Q: The target is the copper chaperone PCu(A)C from an Acidimicrobiia bacterium.

Target sequence: MKRYLLLTIAIVAAACSGGDALSLEDPWARPSPTGATTAAFFMTIDNPTDTDETLVSAATDACRVTELHLSAMVDGVMSMQRQENGIPVPASETVTLAPGGLHIMCIDRIADFAEGEELDITLEFVDANGDSHTEELTAVVEDR

Starting minibinder: SDLYTIEPEFDDEKDTARVKVSGKDLRAGPFEIEDDKGKKVYFEKDGKKDDDDDTVEFTVAIR

Predicted structure:
Amino acid sequence: MKRYLLLTIAIVAAACSGGDALSLEDPWARPSPTGATTAAFFMTIDNPTDTDETLVSAATDACRVTELHLSAMVDGVMSMQRQENGIPVPASETVTLAPGGLHIMCIDRIADFAEGEELDITLEFVDANGDSHTEELTAVVEDR
Amino acid sequence: SDLYTIEPEFDDEKDTARVKVSGKDLRAGPFEIEDDKGKKVYFEKDGKKDDDDDTVEFTVAIR
Repeated sequence: MKRYLLLTIAIVAAACSGGDALSLEDPWARPSPTGATTAAFFMTIDNPTDTDETLVSAATDACRVTELHLSAMVDGVMSMQRQENGIPVPASETVTLAPGGLHIMCIDRIADFAEGEELDITLEFVDANGDSHTEELTAVVEDR
Repeated sequence: SDLYTIEPEFDDEKDTARVKVSGKDLRAGPFEIEDDKGKKVYFEKDGKKDDDDDTVEFTVAIR
């Protein structure tokens, strides 16, 4: 009875192949102090595919509004600028969202962002062909 | 009382603000201020876990 093995192989192999191989690693947020209205999410985005991707938006019930931002220090002046065209994740590259750099900005936070809280986020990517897809992940609030 | 206080001093000539943040765990952020026109400006302190200051001052771009 060897025919059911073929079905098993097809199910496993077909589910994992193709251009949805982005890897979203280590999603987290810092605890937000009482009285603060903002927070941020961080993660590593690995694009092992041959297709350029752009992170164009994020959404979460933890925030009334989300934006993509870049923090920078230039000549002793700190600035935080909205990335209106998204965050590029070029083919075969890794992009890190981290404190002091690129991040997902949470404006008018709804959740407490308390230590150990788990927050669901949906990310929208657009590839070089103009096709969009979403990725869902759970960030952990950790005092890092 | 509030966990953080934020005291901006705006410099219209340079399009910057000098910001004094007071509170516990000052590596927290991002923070928000409003300029005198109601525009929101976001900024953060480079957050290290062992930062022990209760008050920091730094310059942020308004523009």

A: All structures and binding effects here are predicted, not measured.

Q: Binder Glu32 hydrogen-bonds to target Thr37 near Asp108. Binder Glu44 hydrogen-bonds to target Ser71 and Gly100 and lies against Met78 and Met80. Is the effect of E32R with E44I positive, negative or null?

A: Strongly negative, by prediction. No reliable pose emerges. Isoleucine cannot make glutamate's side-chain hydrogen bonds, but either mutation could be responsible.

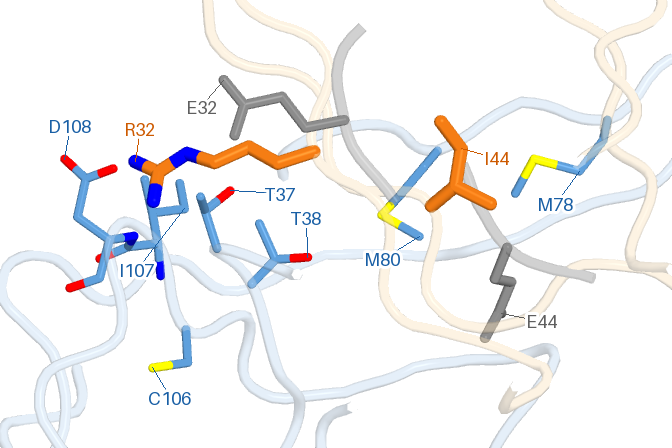
E32R and E44I overlaid on the earlier pose near target Thr37, Met78 and Met80, with old side chains gray, new ones orange and target residues blue. Throughout, dashed lines are the polar contacts of just the one model drawn; only those that persist from model to model count as bonds in the text.

Q: Binder Tyr42 rests on target Thr38, Met105 and Ile107, while binder Ala61 pairs backbones with target Met78 and touches Ser79. Do Y42H and A61K reduce binding?

A: Yes, predicted binding falls sharply, and the binder's placement becomes uncertain. Histidine, smaller and more polar, may cover that greasy patch poorly.

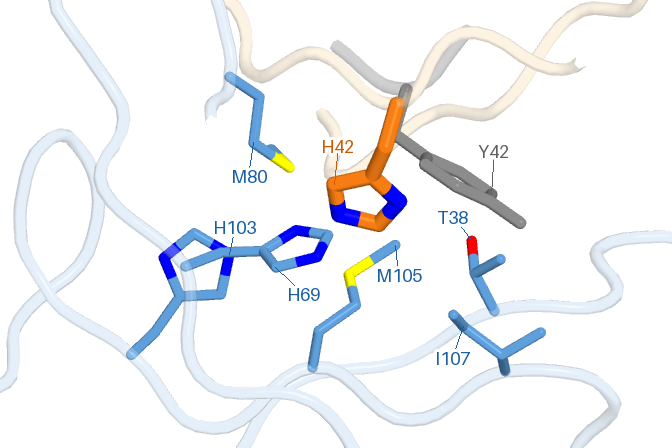
Y42H overlaid on the earlier pose near target Thr38, Met105 and Ile107.

Q: Binder Leu3, in a loop, touches target Thr34. Before I order L3D with A61P, at that backbone pairing, does the combination hurt?

A: Yes, modelled binding suffers badly, with no trustworthy pose. Proline lacks an amide hydrogen and could disrupt the pairing, though its effect isn't isolated.

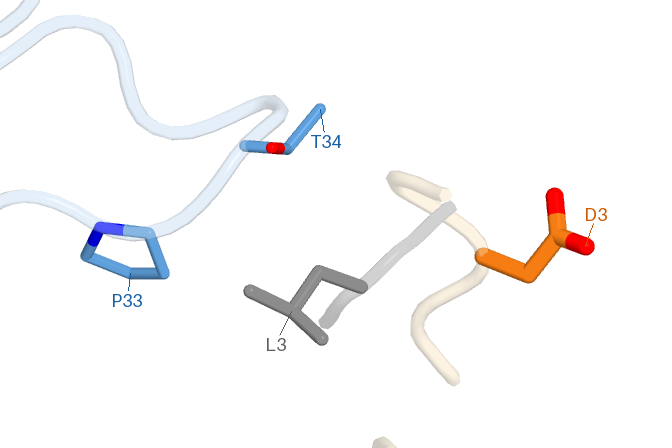
L3D overlaid on the earlier pose beside target Pro33 and Thr34.

Q: What about E32A and A61G, at the contacts with target Thr37 and Met78: positive, negative or null?

A: Negative in the prediction, and the pose is unresolved. Alanine gives up a hydrogen bond, and flexible glycine may loosen the strand.

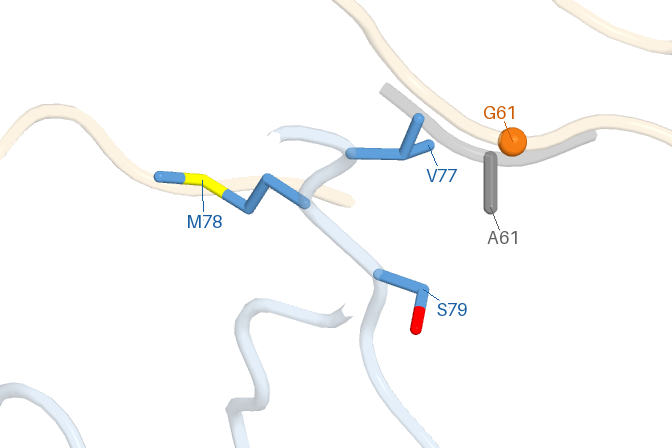
A61G beside target Val77, Met78 and Ser79.

Q: Binder Phe31 grazes target Thr38, and binder Phe43 grazes target Met78 and Met80. Do F31Y and F43L, with L3A and E44G, reduce binding?

A: Yes, a large drop is predicted, without a dependable pose. Losing the Glu44 side chain is one plausible cause among four mutations.

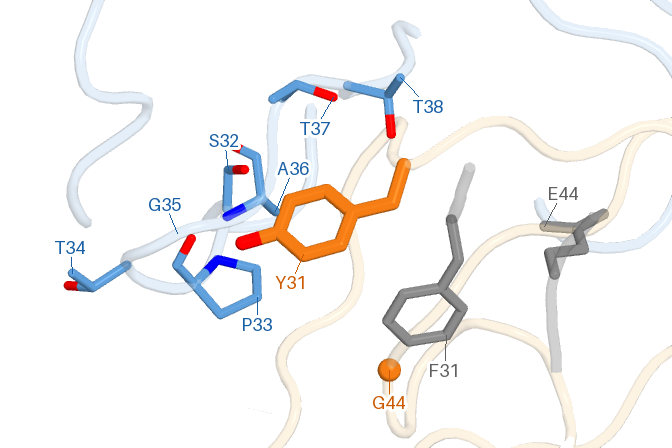
E44G and F31Y overlaid on the earlier pose, with target Ser32 through Thr38.

Q: Binder Ala28 has no steady contact, and Leu3 still touches target Thr34. Would ordering L3M with A28Q cost me binding?

A: No, the pair is predicted to be essentially neutral. Binder Met3 only brushes target Thr34, while Gln28 reaches target Arg30, perhaps an even trade. The starting sequence remains the working design.

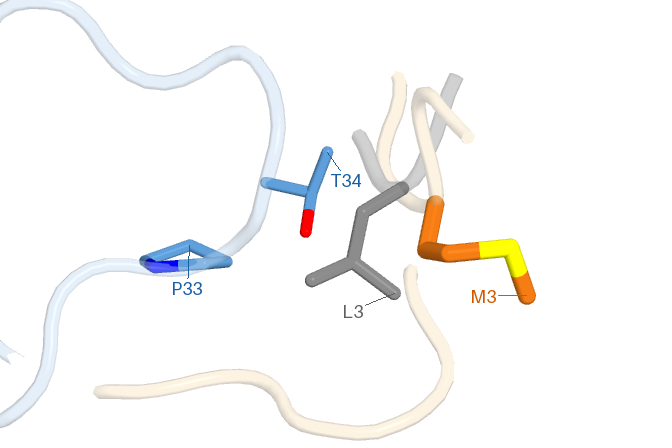
L3M beside target Pro33 and Thr34.

Q: Binder Arg27 forms a salt bridge with target Asp143. Which way does R27Y with A28R, at its free neighbour, move affinity?

A: Upward, by prediction, so this becomes the working design. Binder Tyr27 lies on target Pro33, and Arg28 skims target Arg30. Binder Gly29 gains a backbone hydrogen bond to that arginine, and Phe58 meets target Met78. These gains may outweigh an exposed salt bridge.

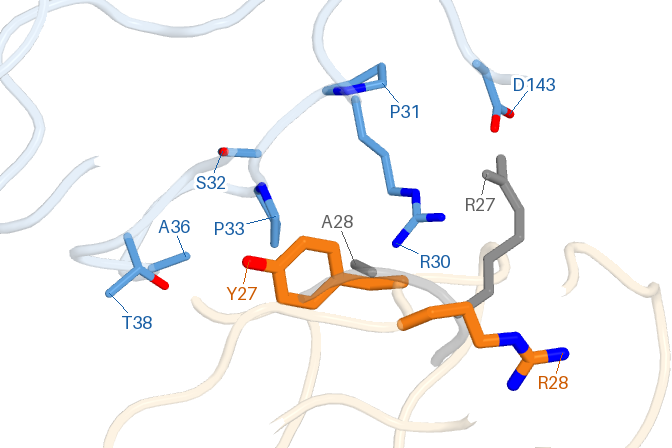
R27Y and A28R near target Arg30, Pro33 and Asp143.

Q: Binder Tyr27 now covers target Pro33. Binder Pro30 makes a backbone hydrogen bond to target Thr38 and nestles against Ala39, Ala40, Met80 and Met105. Do Y27R and P30F reduce binding?

A: Yes, predicted binding declines. Binder Phe30 reaches target Phe42 and His103, but Arg27 finds no steady partner, and Gly29 loses its hydrogen bond. Those losses may outweigh the added packing.

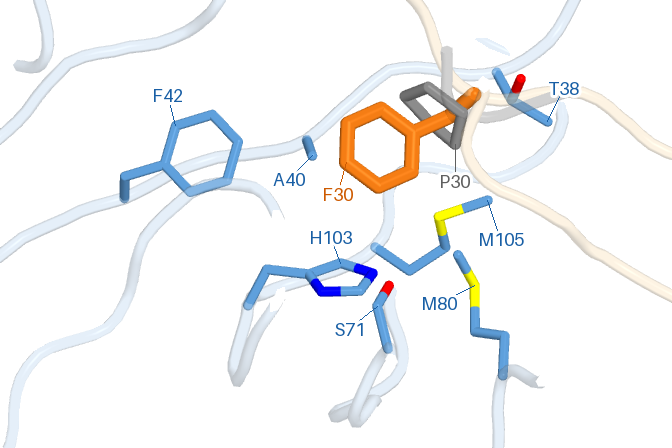
P30F among target Ala40, Phe42, Met80, His103 and Met105.

Q: In the working design, binder Leu3 touches target Pro33, and Pro30 sits as before. Before I order L3D with P30F, does it hurt?

A: No, it greatly improves predicted binding, and both mutations are kept. Binder Phe30 contacts target Ala40, Phe42, Met80, His103 and Met105, a largely hydrophobic surface that should suit a ring. Binder Asp3 has no steady contact, while Tyr27 hydrogen-bonds to target Asp143. Both mutations appeared earlier in weaker designs, so their companions evidently matter.

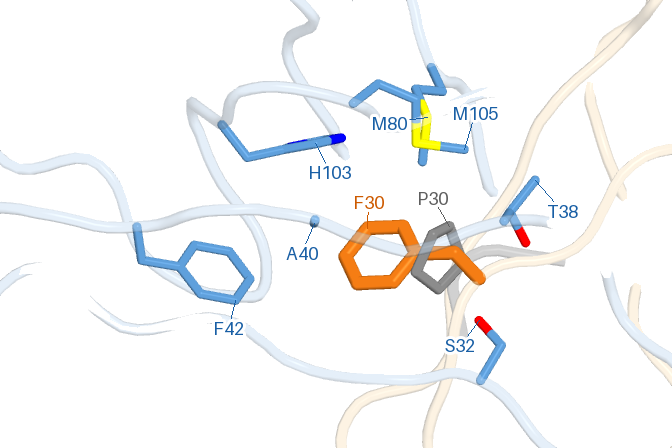
P30F with target Thr38, Phe42, His103 and Met105.

Q: Binder Gly29 grazes target Pro31 through Pro33, and Lys45 grazes target Arg30. Binder Asp2 and Asp51 lack steady contacts. What is the net effect of D2K, G29N, K45T and D51A?

A: Positive, as modelled, and all four join the working design. Binder Asn29 hydrogen-bonds to target Arg30 and leans on Pro33. Binder Lys2 meets target Gly35, and Asp3 now hydrogen-bonds to target Thr34. Thr45 and Ala51 hold no steady contacts. A better grip on the target loop may explain the gain.

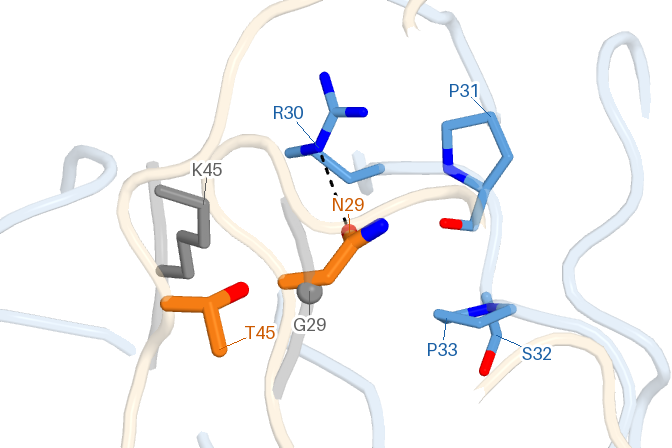
G29N and K45T near target Arg30 through Pro33.

Q: Binder Tyr42 still covers target Met105 and Ile107, and Glu44 bonds to target Ser71 and Gly100. Do Y42E and E44I weaken binding?

A: Yes, severely in the prediction, leaving no credible pose. Charge on a hydrophobic patch and lost hydrogen bonds could both contribute.

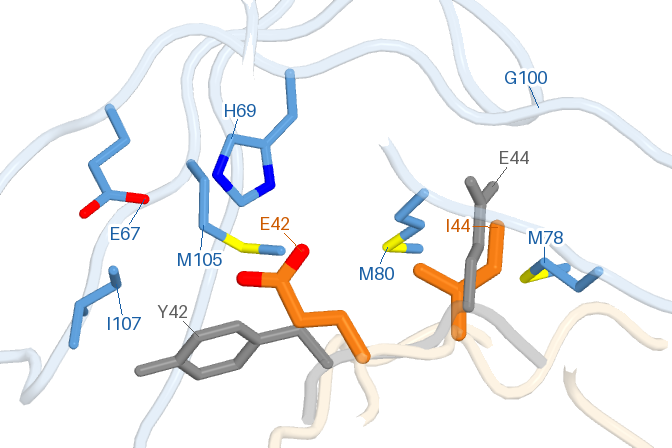
Y42E and E44I overlaid on the earlier pose near target Gly100, Met105 and Ile107.

Q: Binder Tyr4 lies along target Pro33, Gly35 and Ala36, hydrogen-bonding to the backbone of the last two. Binder Phe43 has only glancing contacts. If I order Y4T with F43Y, does binding suffer?

A: Yes, the expected loss is large. Binder Thr4 bonds only to the target's Thr34 backbone, Asp3 loses its hold there, and Tyr43 remains peripheral. Threonine is probably too short to span the loop.

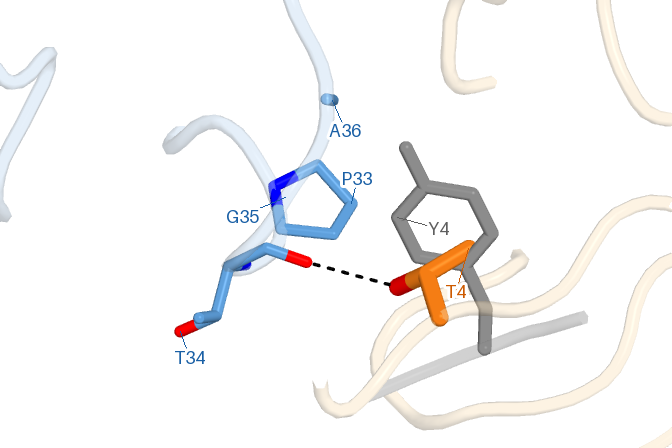
Y4T beside target Pro33 through Ala36.

Q: Binder Tyr27, Arg28 and Asn29 all hydrogen-bond to target Arg30, Arg28 also touches target Pro99, and Lys2 meets target Gly35. Are K2D, Y27R, R28A and N29A together positive, negative or null?

A: Strongly negative, by prediction. Binder Arg27 regains the salt bridge to target Asp143 but sits near the like-charged Arg30. The alanines keep some packing without hydrogen bonds, and binder Asp2 loses contact. The bridge apparently cannot compensate.

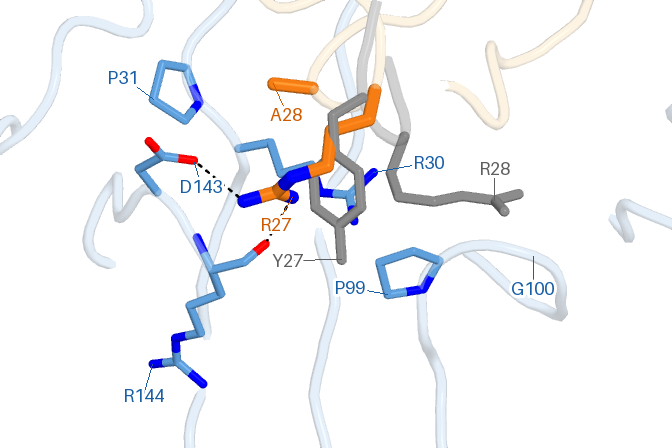
Y27R and R28A near target Arg30, Pro99 and Asp143.

Q: Binder Phe31 rests on target Pro33 and makes a backbone hydrogen bond to Thr38. Binder Phe58 rests on target Met78. Do F31Y and F58I reduce binding?

A: Yes, predicted binding drops steeply. Binder Tyr31 makes only faint contacts, Ile58 has no steady partner, and Tyr4 slips off target Pro33 and Gly35. The added hydroxyl may unsettle the fit, or isoleucine may lack the reach.

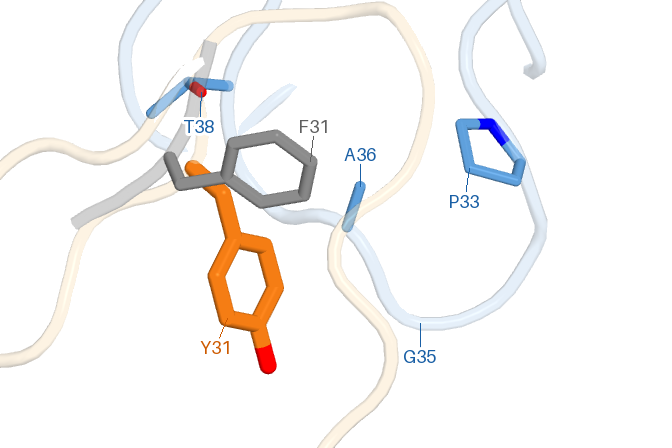
F31Y near target Pro33, Gly35, Ala36 and Thr38.

Q: Binder residues 27 to 29 hold target Arg30, and Phe30 covers the patch around target Phe42. Before I order Y27Q, R28V, N29L and F30I, do they hurt?

A: Yes, modelled binding suffers greatly. The hydrogen bonds to target Arg30 disappear, and binder Ile30 retains target Met80, His103 and Met105 but misses Ala40 and Phe42. Both losses probably matter.

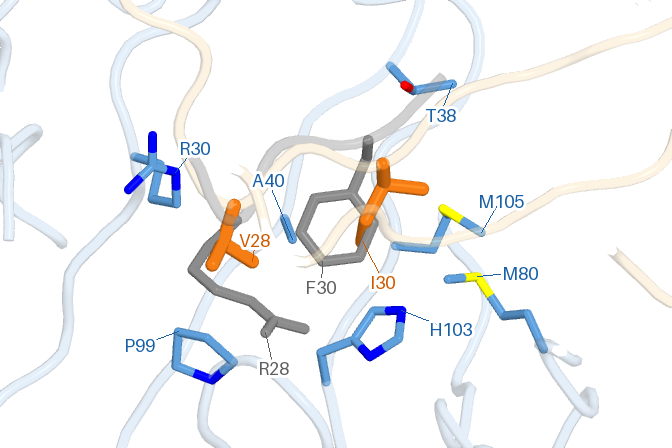
F30I and R28V near target Arg30, Ala40, Met80 and Met105.

Q: Binder Asp3 hydrogen-bonds to target Thr34. Binder Thr59 touches target Val77 and pairs backbones with Met78. How do D3N and T59S affect affinity?

A: The predicted effect is about null. Binder Asn3 still bonds to target Thr34, and Ser59 keeps both contacts, suggesting neither the charge nor the methyl is essential. The working design stays.

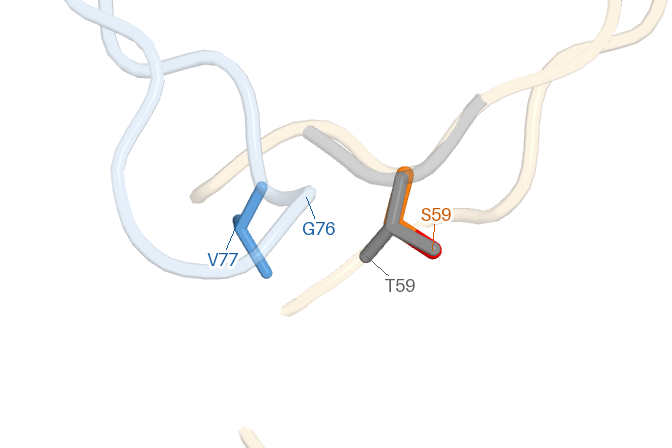
T59S beside target Gly76 and Val77.

Q: Binder Lys2, Phe30, Phe31 and Ala61 contact target Gly35, Phe42, Pro33 and Met78, respectively. Do K2R, F30L, F31A and A61I reduce binding?

A: Yes, heavily in the prediction, and no convincing pose remains. Removing adjacent aromatic rings is a plausible cause, though not isolated.

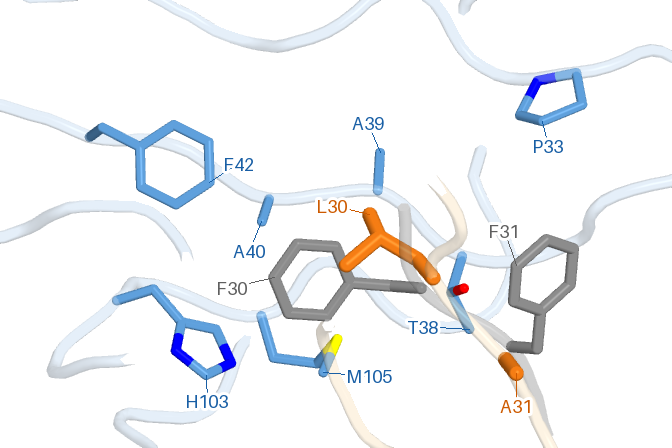
F30L and F31A overlaid on the earlier pose near target Pro33, Phe42 and Met105.

Q: Which design is best overall?

A: The one carrying D2K, L3D, R27Y, A28R, G29N, P30F, K45T and D51A, predicted to bind far better than the start.

Final sequence: SKDYTIEPEFDDEKDTARVKVSGKDLYRNFFEIEDDKGKKVYFETDGKKDADDDTVEFTVAIR

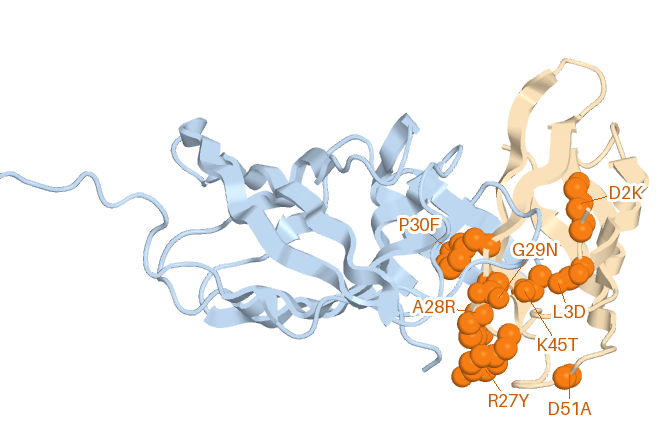
The final complex, with the target pale blue, the binder pale orange and side chains that differ from the start as orange spheres.

Q: What does this target want from a binder?

A: The predictions favor aromatic residues over its hydrophobic face: binder Phe30 on target Phe42, Met80 and Met105, Tyr42 on target Ile107, and Phe58 on target Met78. They favor binder Tyr4 and Phe31 against the target's Pro33 loop, with Asp or Asn at binder position 3. Polar contacts complete the interface: binder Tyr27, Arg28 and Asn29 to target Arg30, and Glu44 to target Ser71 and Gly100. Binder position 59 accepts Thr or Ser and, with Ala61, pairs backbones with target Met78.

The predictions discourage shrinking those rings, adding a hydroxyl at binder position 31, putting charge at 42, stripping Glu44 of its polar group or replacing Ala61. Mutations always came in groups, so each single-position preference remains an inference.